# Reading a minibinder's interface with a selenoprotein W-related protein

Let's begin with the surface the binder covered: a stretch of beta strands, their adjoining loops and nearby hydrophobic helix residues, on a selenoprotein W-related protein from the Terrabacteria group.

The target: MPRAVSLTDELLKFFGTKIGSFTLIPSKGGVYEITFNGELIYSKKALGRFPEDDEVLEILRQKIFG

The starting minibinder, 90 residues long: MYFITIRIPFLGGSKNWDTYAVKIDLKNRRVIVEIKSKKRRPVKIIPLDDEKEKIIDFEGIKIIVKKTKNGYNIYIDDGEDYVTVFVPFQ

Predicted starting complex, target first:
């Protein structure tokens, strides 16, 4: 839970009102999977690790602005 | 508008996971809790309004919404873990 809470706070700080909703789904198996408008943008299952600092923010910055 | 979904790790416990989803609906200023593990998919909608404190027990999930001077503190506790989210006033 703490990683998702930190990410949620960071994304609201950076993107503000551009975000319409966050949905949190607790899941078994040690997952950490993030979708953006239905597109999978980060997968711990695929990479075998949690994101580095600002890694998810940078992915989203490029999707939104880039 | 952008919509973000995070599937997050459960640290342990007795519940079937993928059992519920919590949507923080910023556009419509409400919290939506859906129980995904039950056939009827029960849903609870909690408006972010002028009430100073709401305490909801929904399907074993405790939800507390506290209005502060700067926004809402939303506490969600499923008995195994918890999350707290702050939603500023618009």

The binder's first strand made backbone hydrogen bonds with the target segments around Thr23 and Thr35, while its second ran along target Phe22 and Leu24. Every structure and outcome here was computed, not measured. Each trial made one or more swaps in the best design so far, the incumbent, and was compared with it.

## Trial 1

We start with threonine 5 to serine and valine 85 to isoleucine. Binder Thr5, in the first strand, rested on target Ile25; Val85, in the binder's eighth strand, had no lasting contact. Predicted binding improved, making this the incumbent. Ser5 kept its backbone bond to target Thr35 but lost Ile25, while Ile85 grazed target Leu24. Neither swap could be credited alone.

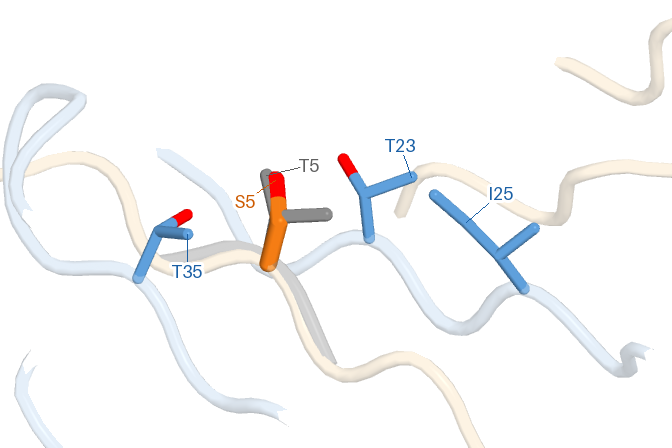
Threonine 5 to serine, old side chain gray and new orange, with target Thr23, Ile25 and Thr35 in blue. The close-ups each come from a single predicted structure, whose polar contacts are dashed; a bond that most other predictions lack is treated as absent in the text.

## Trial 2

Methionine 1 to asparagine changed the binder's tip, which lay against target Gly20. This sequence was predicted to bind about as tightly, so the incumbent stayed. Asn1 added a hydrogen bond to target Thr17's backbone, perhaps offset by packing lost elsewhere.

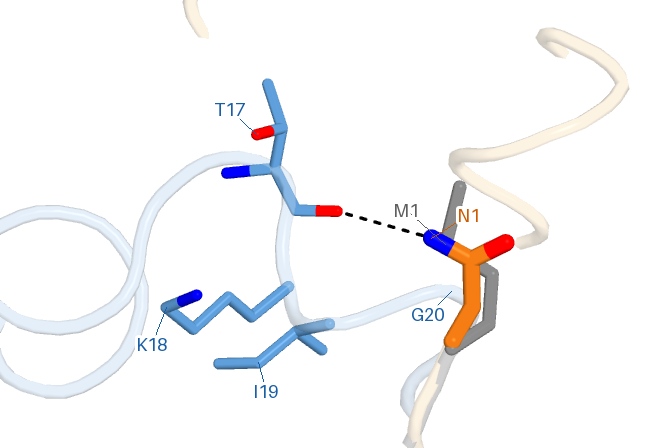
Methionine 1 to asparagine, with target Thr17 through Gly20.

## Trial 3

Next came isoleucine 8 to alanine, threonine 19 to alanine and leucine 26 to proline. Ile8 touched target Met1, Ala4 and Tyr32; in the binder's loops, Thr19 brushed target Ile25 and Pro26, and Leu26 met target Ile19. The computed verdict was an impaired binder. It could not be placed reliably, leaving the cause unresolved.

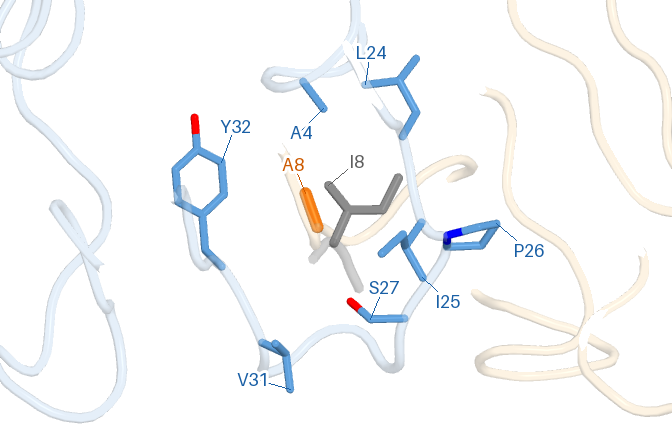
Isoleucine 8 to alanine, with target Ala4, Ile25 and Tyr32.

## Trial 4

This trial combined tyrosine 2 to threonine, arginine 7 to lysine and isoleucine 24 to glutamate. Tyr2 lay against target Lys18, Phe36 and Ile64, Arg7 hydrogen-bonded to target Ser27, and Ile24 paired with target Phe22's backbone. Expected binding was far weaker than the incumbent's. No trustworthy complex emerged; losing an aromatic ring or putting charge near hydrophobic residues might explain it.

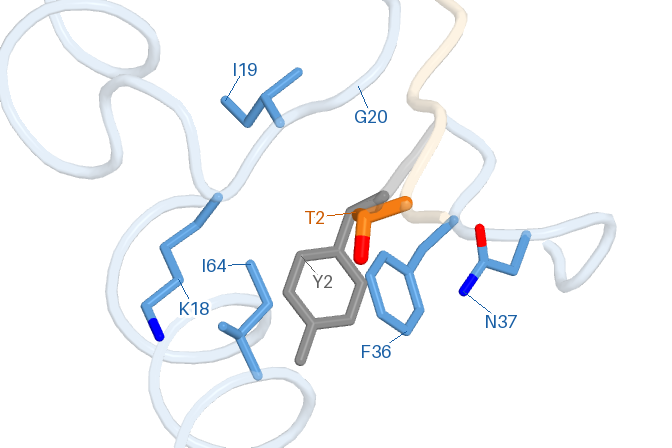
Tyrosine 2 to threonine, with target Lys18, Phe36 and Ile64.

## Trial 5

Leucine 26 to histidine came alone. The leucine touched target Ile19 and made a backbone bond with target Gly20. The modelled grip loosened sharply. No dependable arrangement was found, but the polar ring probably substituted poorly for leucine on a hydrophobic patch.

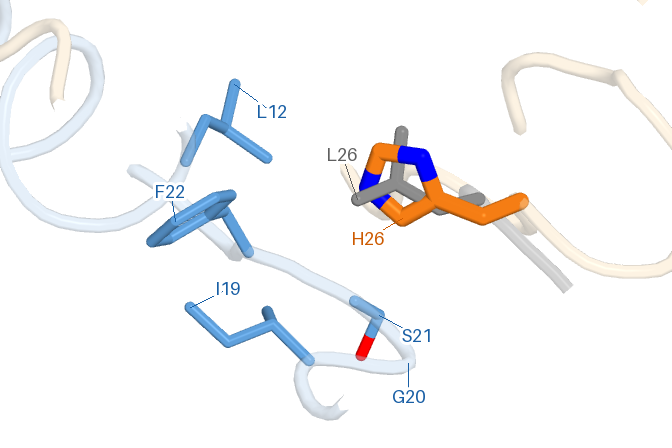
Leucine 26 to histidine, overlaid on the incumbent's pose, with target Leu12, Ile19 and Phe22.

## Trial 6

Valine 22 to isoleucine enlarged a second-strand residue paired with target Leu24's backbone. It neither helped nor hurt predicted binding and was not kept. The same pairing persisted, and the extra carbon apparently found nothing to touch.

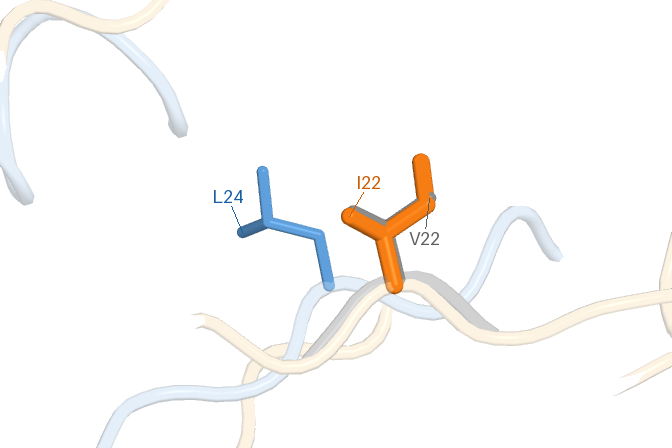
Valine 22 to isoleucine, with target Leu24.

## Trial 7

Now consider arginine 7 to alanine, phenylalanine 10 to tryptophan and leucine 26 to phenylalanine. Arg7 contacted target Ile25 and Ser27, loop residue Phe10 covered target Pro26 and Ser27, and Leu26 met target Ile19. Predicted binding suffered. Placement was uncertain, so crowding by the larger rings and lost arginine contacts remained only possibilities.

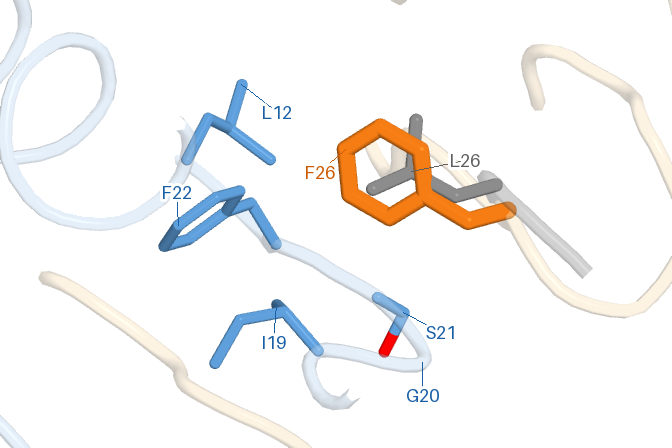
Leucine 26 to phenylalanine, with target Leu12, Ile19 and Phe22.

## Trial 8

Isoleucine 6 to alanine shortened a first-strand side chain nestled among target Leu7, Leu24, Tyr32 and Ile34. The sequence bound with roughly unchanged predicted tightness, and the incumbent stayed. That packing vanished, but backbone bonds to target Thr23 and Ile25 survived, suggesting that they mattered more here.

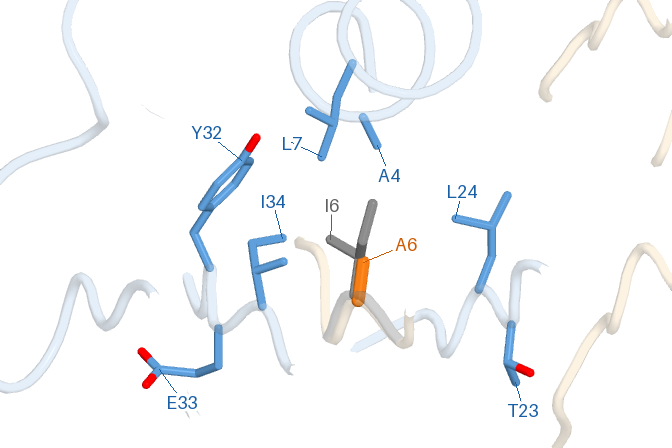
Isoleucine 6 to alanine, with target Leu7, Leu24 and Ile34.

## Trial 9

Phenylalanine 3 to aspartate came with serine 5 to threonine and leucine 11 to serine. Phe3 leaned on target Gly20, Ser5 paired with target Thr35, and binder Leu11 had no regular partner. The computed verdict was an improved binder, our new incumbent. Asp3 hydrogen-bonded to target Ser21, the restored Thr5 touched target Thr23 and Ile25, and Ser11 stayed free. Either first-strand change could have helped.

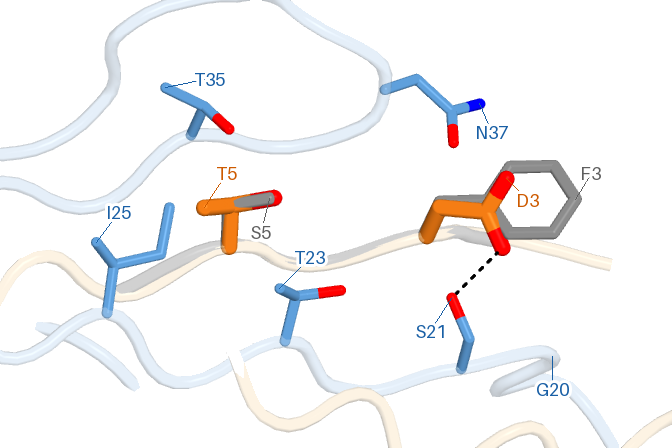
Phenylalanine 3 to aspartate and serine 5 to threonine, with target Ser21, Thr23 and Ile25.

## Trial 10

Here the swaps were isoleucine 8 to alanine, isoleucine 24 to proline and leucine 26 to lysine. Ile8 touched target Met1 and Ala4, Ile24 paired with target Phe22, and Leu26 covered target Ile19, Gly20 and Phe22. Expected binding fell far below the incumbent's. The binder shifted: Ala8 kept its backbone bonds, but Pro24 and Lys26 disengaged. Proline lacks the amide hydrogen used in strand pairing, and lysine brings charge, so both were plausible culprits.

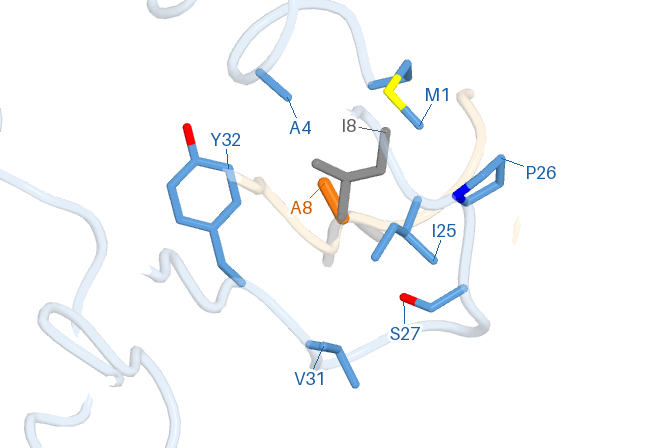
Isoleucine 8 to alanine, with target Met1, Ala4, Ser27 and Tyr32.

## Trial 11

Isoleucine 4 to serine accompanied aspartate 81 to isoleucine. Ile4 sat against target Ile19 and Phe22, while loop residue Asp81 skimmed target Met1. The predicted grip loosened greatly. No reliable complex formed in the model; a polar serine among hydrophobic neighbours seemed the likelier cause, though it was never tested alone.

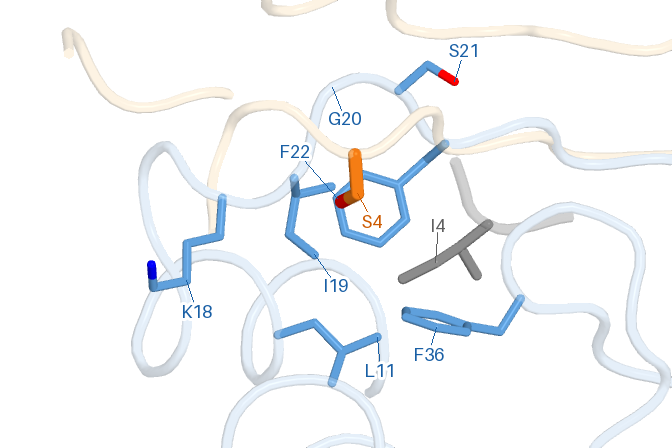
Isoleucine 4 to serine, overlaid on the incumbent's pose, with target Leu11, Ile19 and Phe22.

## Trial 12

Leucine 26 to histidine returned, with the leucine now covering target Ile19, Gly20 and Phe22. It badly hurt predicted binding. Placement was again uncertain, supporting the inference that this patch preferred an aliphatic side chain.

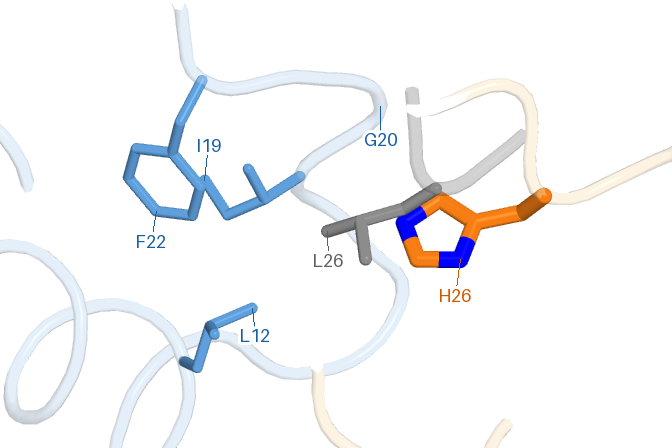
Leucine 26 to histidine, overlaid on the incumbent's pose, with target Ile19, Gly20 and Phe22.

## Trial 13

Next were aspartate 3 to serine, leucine 26 to lysine and isoleucine 85 to serine. The old residues contacted target Ser21, the Ile19 patch and Leu24, respectively. Modelled binding suffered heavily. There was no credible structure to inspect, though making hydrophobic positions polar probably contributed.

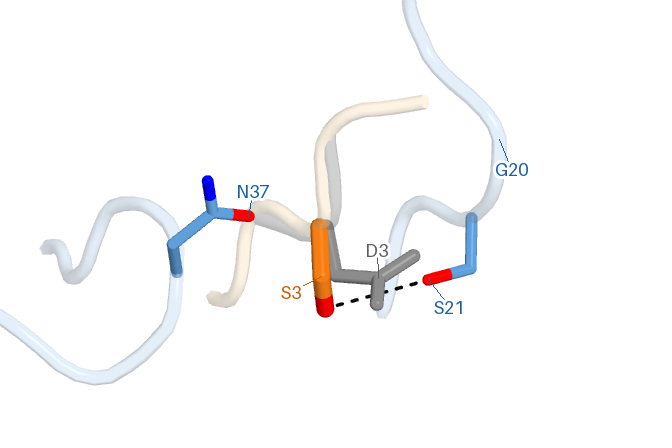
Aspartate 3 to serine, with target Gly20, Ser21 and Asn37.

## Trial 14

Isoleucine 85 to phenylalanine enlarged a side chain resting on target Leu24. This sequence was predicted to bind about as tightly, and Ile85 stayed. The ring also met target Leu24, suggesting that either hydrophobic shape served.

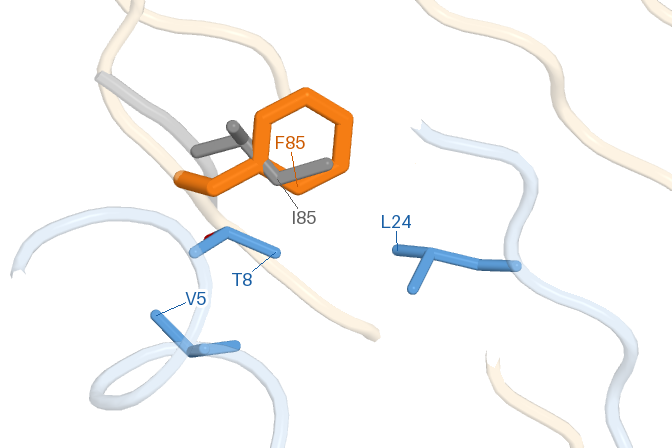
Isoleucine 85 to phenylalanine, with target Val5, Thr8 and Leu24.

## Trial 15

Isoleucine 8 to alanine now came alone. At the first strand's end, Ile8 touched target Met1 and Ala4 and paired with target Ile25 and Ser27. The computed verdict was a greatly improved binder, which became the incumbent.

Ala8 kept the backbone bonds, while binder Ile4 traded target Phe22 for the helix residues Leu11 and Leu60, and binder Asp3 reached target Ser21's backbone. Less bulk may have let the whole strand settle. Notice that this swap appeared in trials 3 and 10, where its companions probably caused the losses.

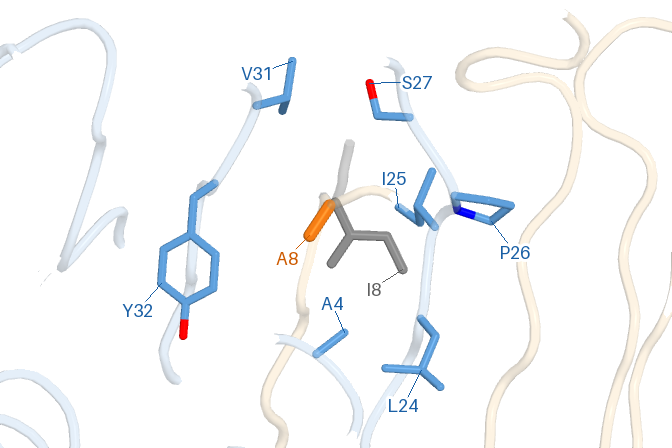
Isoleucine 8 to alanine, with target Ala4, Ile25 and Ser27.

## Trial 16

Alanine 8 to valine joined tyrosine 20 to isoleucine and lysine 27 to glutamate. Ala8 paired with target Ile25 and Ser27, Tyr20 covered target Pro26, and Lys27 bonded to target Gly20's backbone. Expected binding was far weaker than the incumbent's. Val8 touched target Ala4 and Pro26, Ile20 only grazed that proline, and Glu27 kept its bond. Binder Ile4 lost target Leu11 and Leu60, consistent with bulk at position 8 unseating the strand, although the other swaps could have contributed.

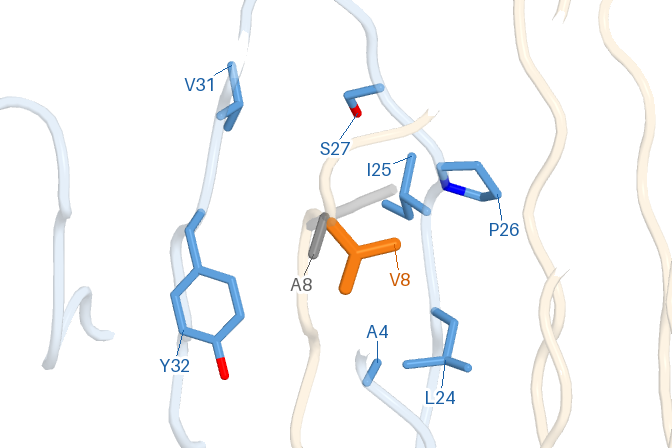
Alanine 8 to valine, with target Ala4, Pro26 and Ser27.

## Trial 17

Then came tyrosine 2 to phenylalanine, aspartate 3 to asparagine and lysine 23 to glutamate. Tyr2 touched target Lys18, Phe36 and Ile64; Asp3 and Lys23 both contacted target Ser21. The modelled grip neither tightened nor loosened appreciably, so the incumbent remained. Phe2 kept that packing and added target Phe15 and Ile19, while Asn3 and Glu23 hydrogen-bonded to target Ser21. The essential chemistry appeared preserved.

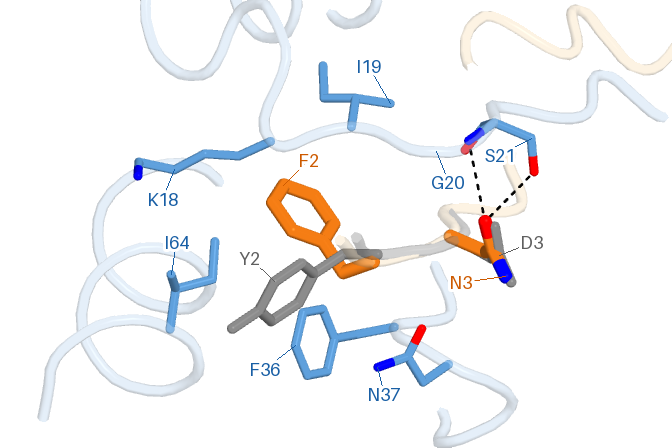
Tyrosine 2 to phenylalanine and aspartate 3 to asparagine, with target Lys18, Ser21 and Phe36.

## Trial 18

Isoleucine 6 to phenylalanine was paired with tyrosine 20 to phenylalanine. Ile6 sat among target Ala4, Leu7, Leu24 and Ile34, and Tyr20 on target Pro26. The pair hurt predicted binding severely. Phe20 retained its contact, and Phe6 additionally reached target Thr8, Leu11 and Phe22, but hydrogen bonds from binder Asp3 to target Ser21's backbone and binder Thr5 to target Thr35 disappeared. The ring at position 6 may have gained packing by wedging the strand out of place.

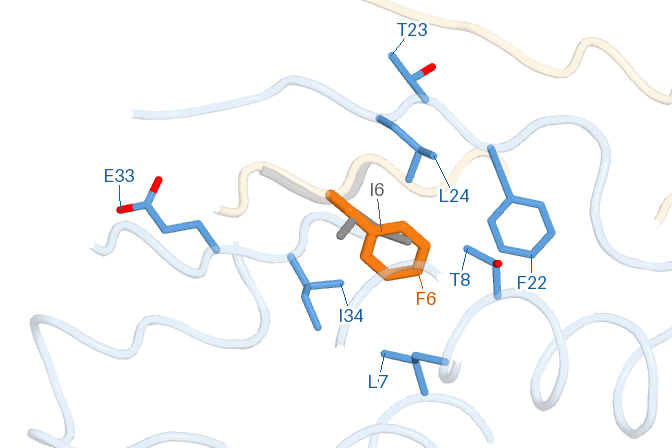
Isoleucine 6 to phenylalanine, with target Leu7, Thr8 and Phe22.

## Trial 19

Aspartate 3 to valine replaced a side chain hydrogen-bonded to target Ser21. Predicted binding suffered. Val3 kept the backbone bonds to target Asn37 but lost those to Ser21, probably because its side chain has no polar atoms.

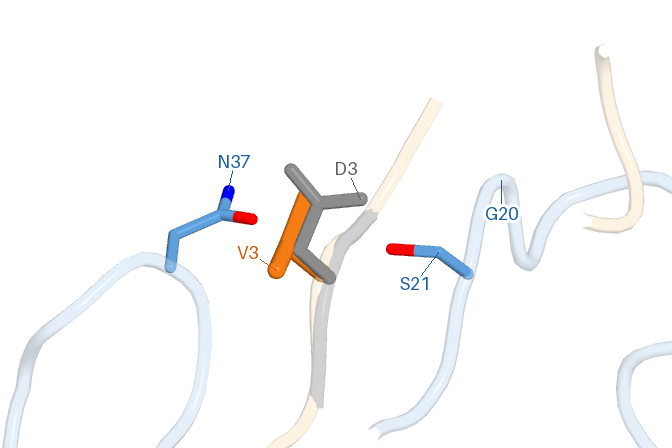
Aspartate 3 to valine, with target Gly20, Ser21 and Asn37.

## What this target wants

The best design came from trial 15: MYDITIRAPFSGGSKNWDTYAVKIDLKNRRVIVEIKSKKRRPVKIIPLDDEKEKIIDFEGIKIIVKKTKNGYNIYIDDGEDYVTIFVPFQ

Its predicted binding was far better than the start's, with a confidently modelled interface. It carried phenylalanine 3 to aspartate, isoleucine 8 to alanine, leucine 11 to serine and valine 85 to isoleucine.

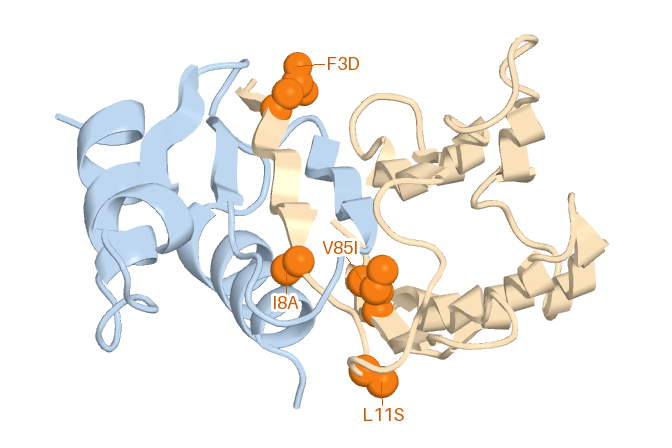
The final complex, target pale blue and binder pale orange, with side chains that differ from the start as orange spheres.

So what should you take away? The predictions favored a well-seated first strand held by backbone hydrogen bonds. Along it, they favored an aromatic ring at binder position 2, aspartate or asparagine at 3 facing target Ser21, probably a hydrophobic residue at 4 and, most clearly, a small alanine at 8. Elsewhere on the binder, they favored leucine at 26 against target Ile19 and Phe22, and accepted isoleucine or phenylalanine at 85.

They argued against histidine at 26 and valine at 3 and, less certainly because the swaps came in groups, against a ring at 6 and proline or glutamate at 24. Extra packing was no guarantee of stronger predicted binding: the predictions favored side chains that fitted without disturbing the strand's hydrogen bonds.